Engineer: The target is a GIY-YIG nuclease family protein from unclassified Betaproteobacteria.

Its sequence is: MLRGIVTARSLMSITSASIPFTESLIANAPQAPGVFALWAGGGIVYYGRAMTIRIALDEQLRARMLSGERVSGCSWEVAADPEQRQRELMFGYLAAHQRMPLWNDPQRLPTC

The starting nanobody binder is: EVQLVESGGGLVQAGGSLRLSCVASGITVEDAIIAWYRQPPGNERDWVATILEERIIYADSVKGRFTVSRDNAKNTLYLQMNSLEPEDTATYYCWDVINRIWGQGTLVTVSS

This is the structural model for those sequences.
Amino acid sequence: MLRGIVTARSLMSITSASIPFTESLIANAPQAPGVFALWAGGGIVYYGRAMTIRIALDEQLRARMLSGERVSGCSWEVAADPEQRQRELMFGYLAAHQRMPLWNDPQRLPTC
Amino acid sequence: EVQLVESGGGLVQAGGSLRLSCVASGITVEDAIIAWYRQPPGNERDWVATILEERIIYADSVKGRFTVSRDNAKNTLYLQMNSLEPEDTATYYCWDVINRIWGQGTLVTVSS
């Protein structure tokens, strides 16, 4: 309970659970705007935003099959303002780990 | 179109201070999540600090010596660097976390 008032934001996270990152399971993802996380090695390696979460996860599945990068799971959160929610998630990750998630890391992103 | 332009770099003696600027266009810095990174000669870029709204986090290596501030009227982010050490020698970049846009960088050289 929030006795003594810890802010509600300290309790929010899309890191609470993941599902296997498979075509059959992501077919159930919301057709709604929001954010998503990709998981590998027991942790989050990517935060993304989407106008349609289902479409974005399909695109990510194809991209990772093409690159050969292993993704063990995914999670998502419906959000009316995906960009703002992505900013919050990225900031929280930076605060906890002092680095970007591996695939959000600017040194590992294509320049083009 | 988002652009970030760093300035204020130069040569400074150890123990000295320097203030870097990051002028943004195409975004409003007040609403953005902007990070400072630095790249020492021959090394990868290292995270320095990140600001989102009124929240600022620092890498442990600069905590207490560096301060981020923002001037919303000038759409500019600042990095005040105090107690500079030769190990702070690097090209300093600001980076728009969400749009994944780098500035061109400004070189800081700290001599002993």
């Amino acid at each position: 309970m929030l006795r003594g008032i810890v802010t509600a934001r300290s309790l929010m996270s899309i890191t609470s659970a993941s599902i296997p990152f498979t075509e059959s399971l992501i077919a159930n993802a919301p057709q709604a705007p929001g954010v998503f996380a990709l998981w590998a090695g027991g942790g989050i390696v990517y935060y993304g935003r989407a106008m349609t979460i289902r479409i974005a996860l399909d695109e990510q599945l194809r991209a990772r099959m093409l690159s050969g990068e292993r993704v063990s799971g995914c999670s998502w959160e419906v959000a009316a303002d995906p960009e703002q929610r992505q900013r919050e998630l990225m900031f929280g990750y930076l605060a906890a780990h002092q680095r970007m998630p591996l695939w959000n890391d600017p040194q590992r992103l294509p320049t083009c | 179109e988002v652009q970030l332009v760093e300035s204020g770099g130069g040569l400074v003696q150890a123990g000295g201070s320097l203030r870097l600027s990051c002028v943004a266009s195409g975004i409003t810095v007040e609403d953005a999540i902007i990070a400072w990174y630095r790249q020492p000669p021959g090394n990868e870029r290292d995270w320095v600090a990140t600001i989102l709204e009124e929240r600022i986090i620092y890498a442990d290596s600069v905590k207490g010596r560096f301060t981020v501030s923002r001037d919303n009227a000038k759409n500019t982010l600042y990095l005040q660097m105090n107690s500079l050490e030769p190990e702070d020698t690097a090209t300093y970049y600001c980076w728009d976390v969400i749009n994944r846009i780098w500035g061109q960088g400004t070189l800081v050289t700290v001599s002993s």

Analyst: All the structures and binding effects here come from computation, not measurement.

Engineer: The first trial makes I57L in the binder's CDR2. What happens?

Analyst: The substitution is predicted to boost binding, so this design becomes the template, the best so far and the base for the next edit. Leucine lies against the same hydrophobic patch as isoleucine, formed by Phe91, Leu94 and Ala95 on a target helix, while binder Ile33 loses contact with target Met90. Branching farther from the backbone may suit the patch, though the contacts alone don't explain the gain.

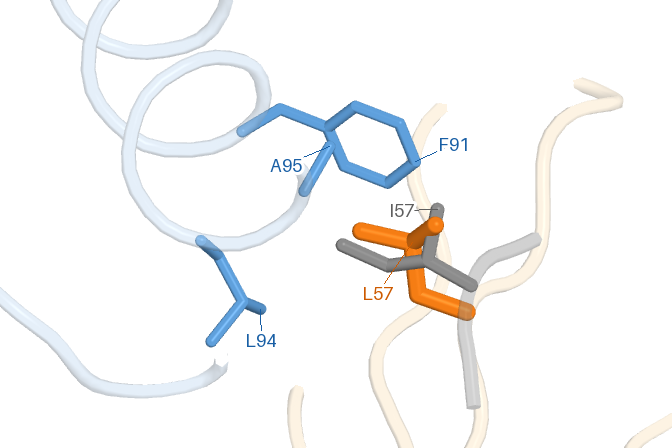
I57L is shown with target Phe91, Leu94 and Ala95, with the old side chain gray, the new one orange and the target's residues blue. Throughout, dashed lines are the polar contacts of just the one model drawn; some don't hold up in repeat predictions, and the text doesn't count them.

Engineer: What about L52A in CDR2 together with I98M in CDR3?

Analyst: Predicted affinity rises sharply, and both substitutions enter the template. The small Ala52 keeps target Phe91 but no longer reaches Arg87. Met98 retains isoleucine's contacts with target Glu83, Gln86 and Arg87, and adds a backbone hydrogen bond to Arg49.

The binder also shifts. Its Ile33 trades target Arg87 for Met90, its Glu53 meets Phe91 and its Arg55 meets Ala95, while its Arg45 and Trp47 lose their packing against Gln107 and Leu94, respectively. The flexible methionine may help it settle, but neither substitution can be credited alone.

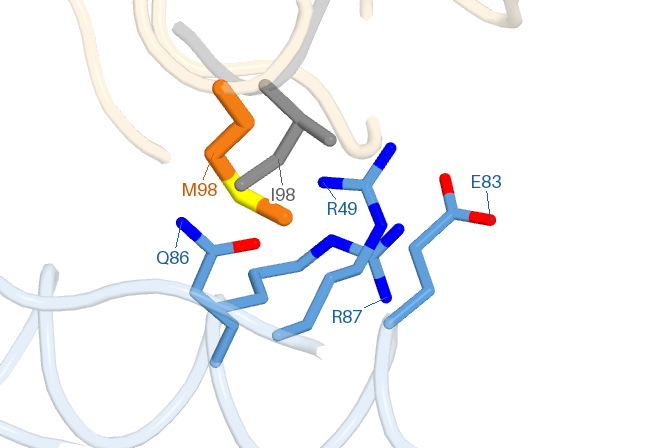
I98M is shown with target Arg49, Glu83, Gln86 and Arg87.

Engineer: How does A52H fare alongside M98I, which puts isoleucine back?

Analyst: The pair is predicted to diminish binding greatly, and the template stands. There, Ala52 touches target Phe91, and Met98 lies along Glu83, Gln86 and Arg87 with its backbone bonded to Arg49. The variant has no reliable bound arrangement, so its contacts are unknown. A polar ring at 52, the loss of methionine or both could be responsible.

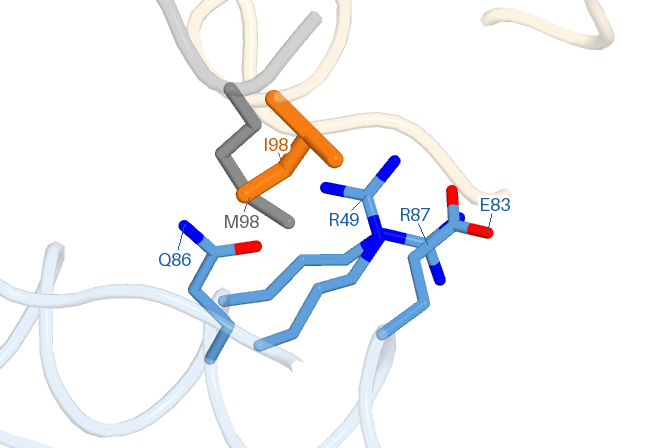
M98I is shown with target Arg49, Glu83, Gln86 and Arg87.

Engineer: And A52V with V97L, in CDR2 and CDR3?

Analyst: Predicted affinity falls steeply, so neither is kept. In the template, Ala52 rests against target Phe91 and Val97 against target Met100. Both replacements stay hydrophobic but add bulk, so a poor fit is plausible. The variant can't be placed on the target with confidence, which leaves that a guess.

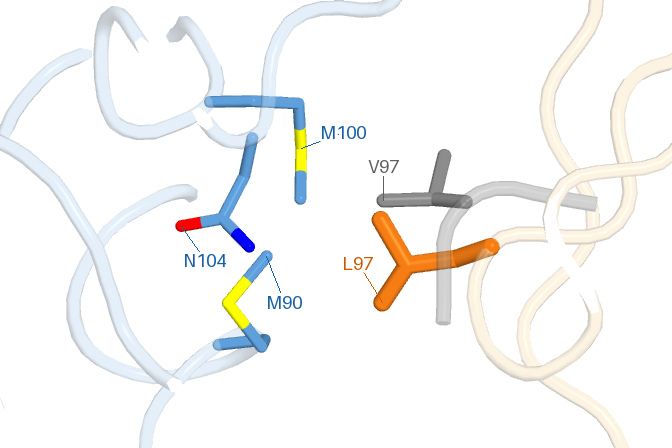
V97L is shown with target Met90, Met100 and Asn104.

Engineer: What comes of A52L combined with N99H in CDR3?

Analyst: This is predicted to diminish binding strongly, and the template is unchanged. Leu52 adds target Arg87 to alanine's contact with Phe91. Binder Asn99 hydrogen-bonds to target Arg49, whereas His99 only grazes Glu83. The binder's Ile33 and Glu53 also leave Phe91, although its Arg45 regains packing against Gln107. The lost hydrogen bond is a plausible cost, but the trial doesn't separate the substitutions.

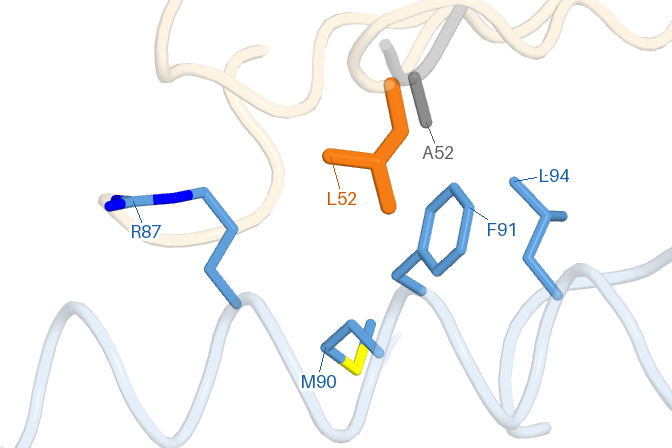
A52L is shown with target Arg87, Met90, Phe91 and Leu94.

Engineer: What does V97R do by itself?

Analyst: Predicted affinity falls a long way, and valine stays. A compact hydrophobic side chain beside target Met100 gives way to a long, positively charged one. Arginine's broad tip may be hard to accommodate in this template, but there is no trustworthy model of the complex to show where it goes.

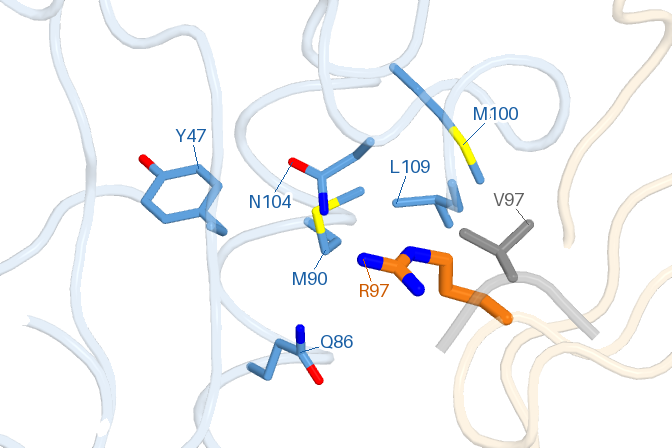
V97R is shown with target Tyr47, Gln86, Met90, Met100, Asn104 and Leu109.

Engineer: And A59N, in CDR2?

Analyst: Predicted affinity is essentially unchanged, so the template keeps alanine. Neither side chain makes a lasting contact with the target, which probably explains why adding a polar amide matters so little.

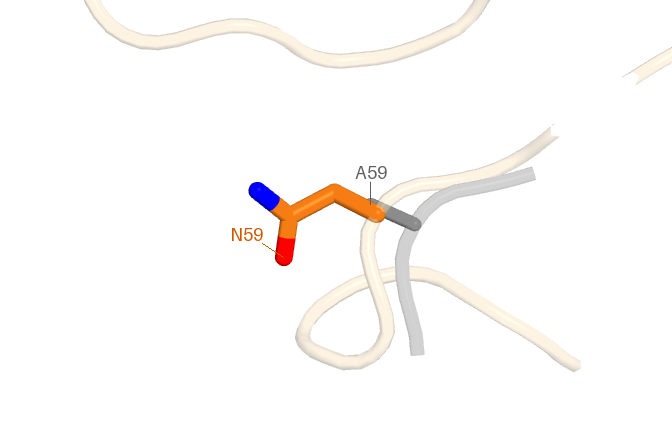
A59N is shown with no target residue close enough to be drawn.

Engineer: The next trial pairs I33M in CDR1 with A52L. How does it turn out?

Analyst: Together they are predicted to boost binding, and both join the template. Met33 keeps isoleucine's contacts with target Met90 and Phe91 and also reaches Arg87. Leu52 likewise adds Arg87 while holding Phe91. As the binder shifts, its framework Arg45 settles against target Gln107 and its Trp47 against Leu94 and Gln98. In exchange, its Glu53 leaves Phe91, its Arg55 leaves Ala95 and its Leu57 leaves Gln98.

Arginine's hydrocarbon stem can serve as a packing surface, which may suit both new side chains. A52L also appears in the unfavorable pairing with N99H, so its partner seems to matter.

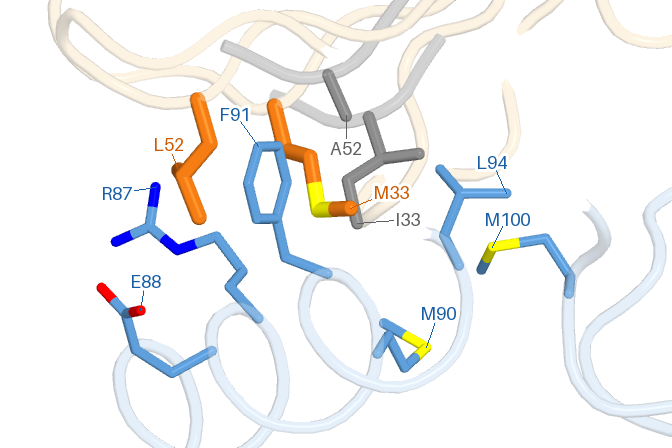
I33M and A52L are shown with target Arg87, Glu88, Met90, Phe91, Leu94 and Met100.

Engineer: What about M98Y and R100T, both in CDR3?

Analyst: Predicted affinity falls, and the pair is dropped. In this template, Met98 lies against target Gln86, Arg87 and Met90. Tyr98 instead leans on Arg49 and Glu83 and hydrogen-bonds to Gln86. Binder Arg100 has no stable partner, and Thr100 only brushes target Leu109 and Pro110. Binder Val97 gains packing against Met90, but binder Arg55 loses the salt bridge it makes to target Glu88 in the template. The new contacts may not repay those lost, and either substitution could contribute.

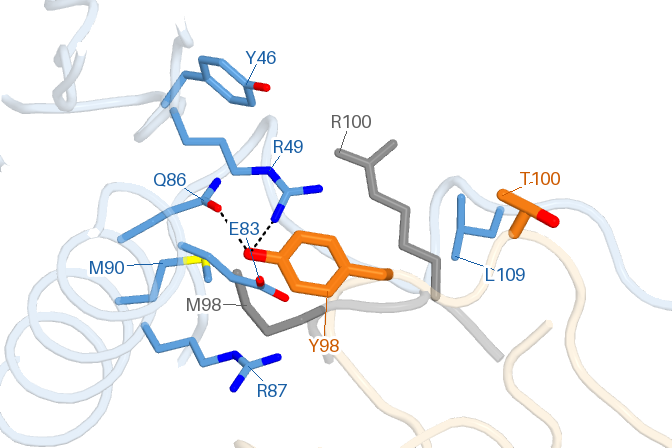
M98Y and R100T are shown with target Tyr46, Arg49, Glu83, Gln86, Arg87, Met90 and Leu109.

Engineer: How does L57V compare with the template?

Analyst: Predicted binding holds about level, and leucine remains. Valine is shorter but still touches target Phe91, Leu94 and Ala95. The patch seems to accept several aliphatic shapes. Since valine branches near the backbone, as isoleucine does, branching alone can't account for leucine's earlier advantage.

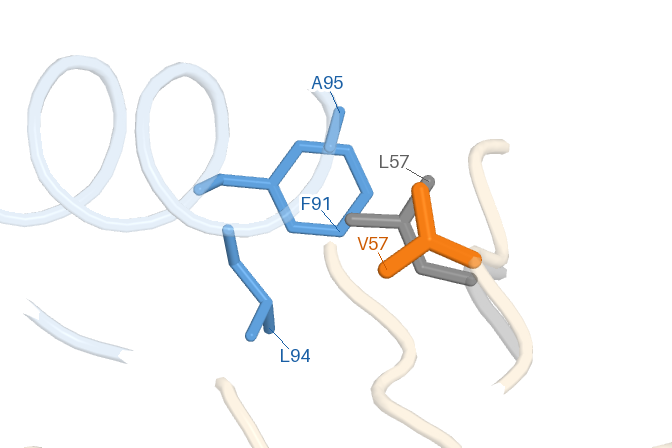
L57V is shown with target Phe91, Leu94 and Ala95.

Engineer: And T50S with L57F, both in CDR2?

Analyst: They are predicted to diminish binding severely, so neither carries forward. The template's Thr50 and Leu57 both sit against target Phe91 and Leu94, with Leu57 also covering Ala95. Serine removes a methyl group, and phenylalanine brings a large, rigid ring. A gap or crowding could follow, but the variant's placement is too uncertain to tell.

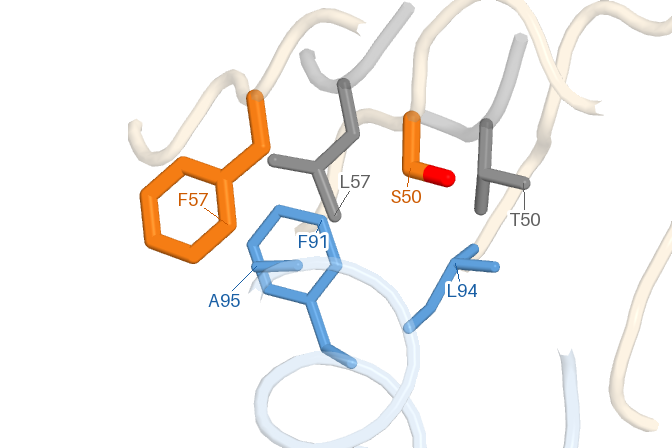
L57F and T50S are shown with target Phe91, Leu94 and Ala95.

Engineer: What happens with T50V and L52Q?

Analyst: There is a large fall in predicted affinity, and the template stays. Val50 still meets target Phe91 and Leu94, and Gln52 still meets Arg87 and Phe91. Elsewhere, binder Asp31 loses its backbone hydrogen bond to Arg87, and binder Arg55 loses its salt bridge to Glu88. Those losses may outweigh two apparent benefits: binder Val97 gains packing against Met100, and binder Glu53 no longer sits near the similarly charged Glu88.

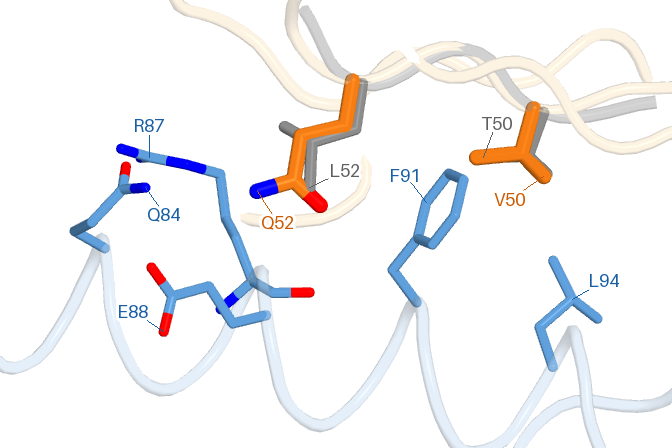
L52Q and T50V are shown with target Gln84, Arg87, Glu88, Phe91 and Leu94.

Engineer: How about the neighboring CDR2 substitutions I51N and L52I?

Analyst: Predicted affinity falls markedly, and both are set aside. Ile51 only skims target Phe91, and Asn51 has no persistent target contact. Ile52 keeps leucine's partners, Arg87 and Phe91, and binder Trp95 gains target Leu109. Again the binder's Asp31 loses its bond to Arg87, and its Arg55 and Glu53 part from Glu88. Position 51 usually faces into a nanobody's fold, so a polar residue there might unsettle the loop, though its effect isn't isolated.

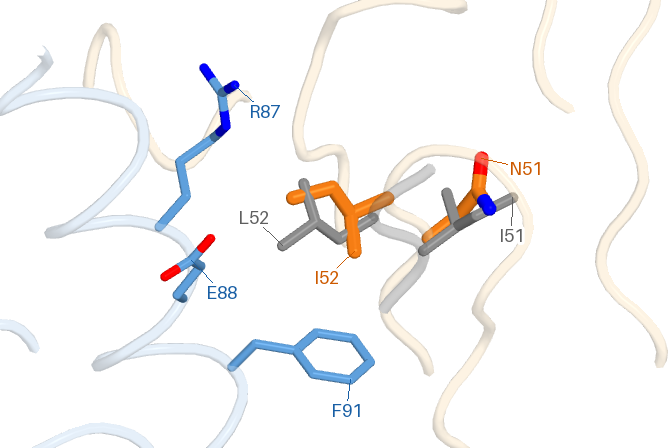
L52I and I51N are shown with target Arg87, Glu88 and Phe91.

Engineer: What do I51F and R55H do in that same loop?

Analyst: They are predicted to diminish binding and aren't adopted. Phe51, like isoleucine, hardly reaches target Phe91. His55 stays against Phe91 but lacks arginine's salt bridge to target Glu88, as expected of a shorter, mostly neutral side chain. Binder Asp31 also loses its bond to Arg87. These polar losses may explain the result, even with binder Glu53 no longer close to Glu88.

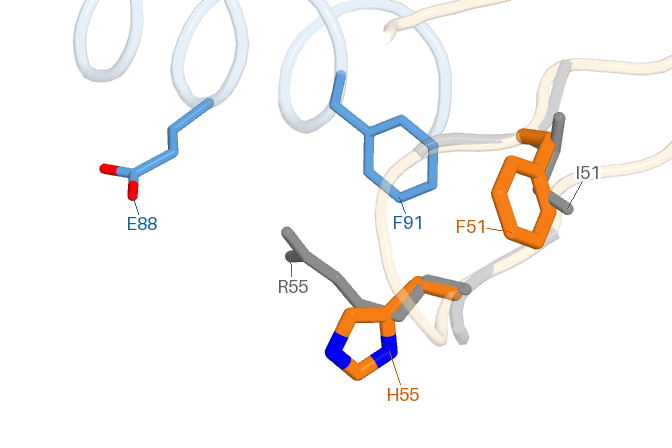
R55H and I51F are shown with target Glu88 and Phe91.

Engineer: And R100V alone, in CDR3?

Analyst: Predicted affinity falls, so arginine is retained. Arg100 has no consistent contact with the target, and Val100 makes only a glancing one with target Leu109. The contacts don't explain this loss. It does suggest that R100T could have contributed to the earlier result with M98Y.

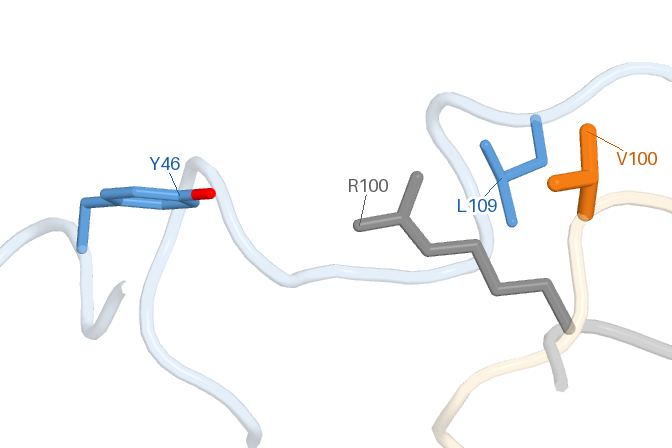
R100V is shown with target Tyr46 and Leu109.

Engineer: What does A59N do on the current template?

Analyst: It leaves predicted binding much the same, and Ala59 stays. Alanine and asparagine each lightly touch target Gln98. The position now lies at the rim of the interface, but the amide apparently finds nothing useful to bond with.

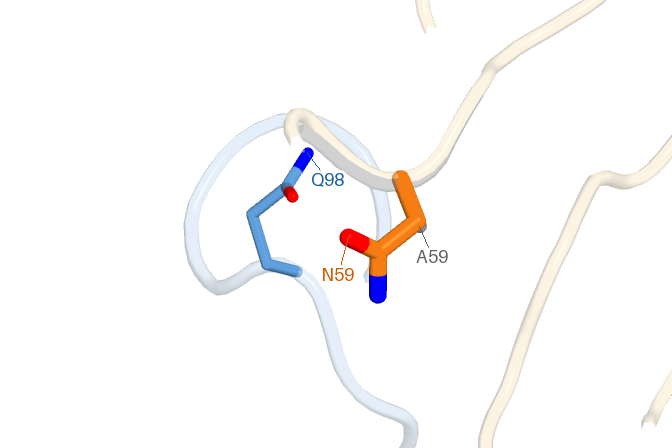
A59N is shown with target Gln98.

Engineer: How does M33Q fare in CDR1?

Analyst: This substitution is predicted to diminish binding greatly, so the template keeps methionine. Met33 fits closely against target Arg87, Met90 and Phe91, whereas Gln33 merely grazes Arg87 and Phe91. The backbone hydrogen bond from binder Asp31 to Arg87 disappears too. Glutamine has a similar length but a polar tip, so this single change suggests that the site needs hydrophobic character.

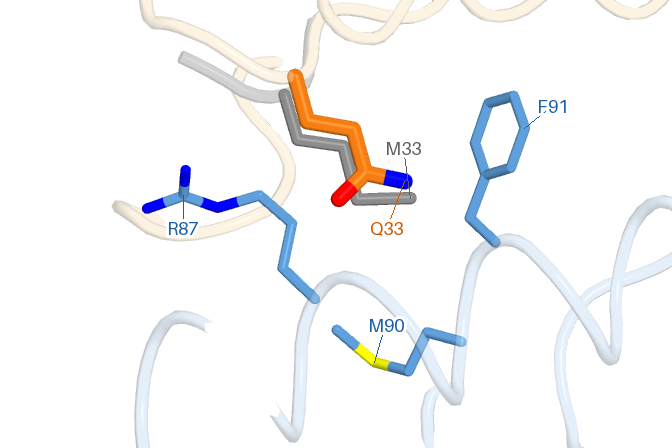
M33Q is shown with target Arg87, Met90 and Phe91.

Engineer: What about L52Y with A59R?

Analyst: Predicted affinity falls heavily, and neither is kept. Tyr52 preserves leucine's contacts with target Arg87 and Phe91 and adds a hydrogen bond to Gln84. Arg59, like alanine, scarcely touches target Gln98, while binder Asp60 gains a hydrogen bond to it and binder Glu53 is no longer near Glu88. However, the binder's Asp31 loses its bond to Arg87, and its Met33 comes away from Met90. The larger ring may disturb neighboring CDR1, at a cost the new hydrogen bonds don't cover.

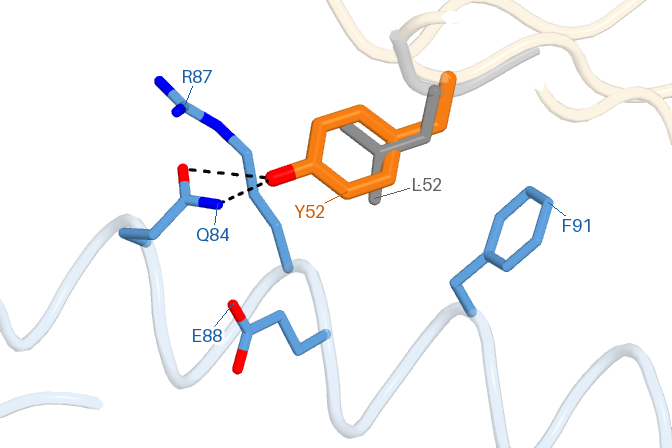
L52Y is shown with target Gln84, Arg87, Glu88 and Phe91.

Engineer: And E53D in CDR2 with V97K in CDR3?

Analyst: Predicted affinity barely moves, so the template stands. Asp53, like glutamate, remains near the negative charge of target Glu88. Val97 only brushes target Met90 and Met100, but Lys97 forms a salt bridge with Glu83, hydrogen-bonds to Gln86 and lies along Gln86, Arg87 and Met90. It also approaches the target's positive Arg49, and binder Met98 loses its packing against Gln86, Arg87 and Met90. Lysine seems to take over methionine's place, with gains and losses roughly canceling.

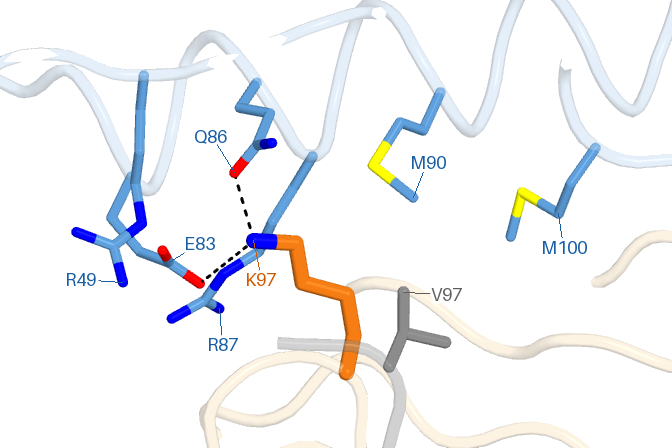
V97K is shown with target Arg49, Glu83, Gln86, Arg87, Met90 and Met100.

Engineer: Which design is best overall?

Analyst: It is the template carrying I33M, I57L and I98M, with position 52 back at its original leucine. Its predicted affinity is far above the starting design's, and its interface is modelled with confidence.

Its sequence is: EVQLVESGGGLVQAGGSLRLSCVASGITVEDAMIAWYRQPPGNERDWVATILEERILYADSVKGRFTVSRDNAKNTLYLQMNSLEPEDTATYYCWDVMNRIWGQGTLVTVSS

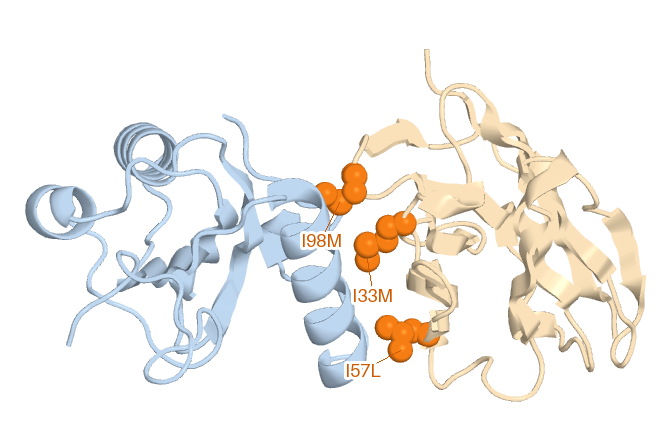
The whole final complex is shown with the target pale blue, the binder pale orange and the side chains that differ from the start as orange spheres.

Engineer: So what does this target want from a binder?

Analyst: The predictions favor medium-sized hydrophobic side chains along the target helix from Gln86 to Ala95. In the binder, that means methionines at 33 and 98 against Arg87 and Met90, leucine at 52 against Arg87 and Phe91, and leucine or valine at 57 over Phe91, Leu94 and Ala95, with Thr50 alongside. Alanine also serves at 52 in a shifted arrangement.

Around that core, they favor keeping the backbone hydrogen bond from binder Asp31 to Arg87 and the salt bridge from binder Arg55 to Glu88. The binder's Tyr37, Trp95 and Trp102 surround target Pro106, its Arg45 holds Gln107, and its Trp47, Tyr58 and Asp60 meet Gln98, though no trial varies these residues.

The predictions disfavor glutamine at 33, valine at 100 and, on an earlier template, arginine at 97. Rings at 52, 57 and 98 also look unfavorable, but that evidence comes only from paired substitutions. Above all, they favor keeping the established packing and polar links together, since new contacts gained at their expense do not reliably improve predicted binding.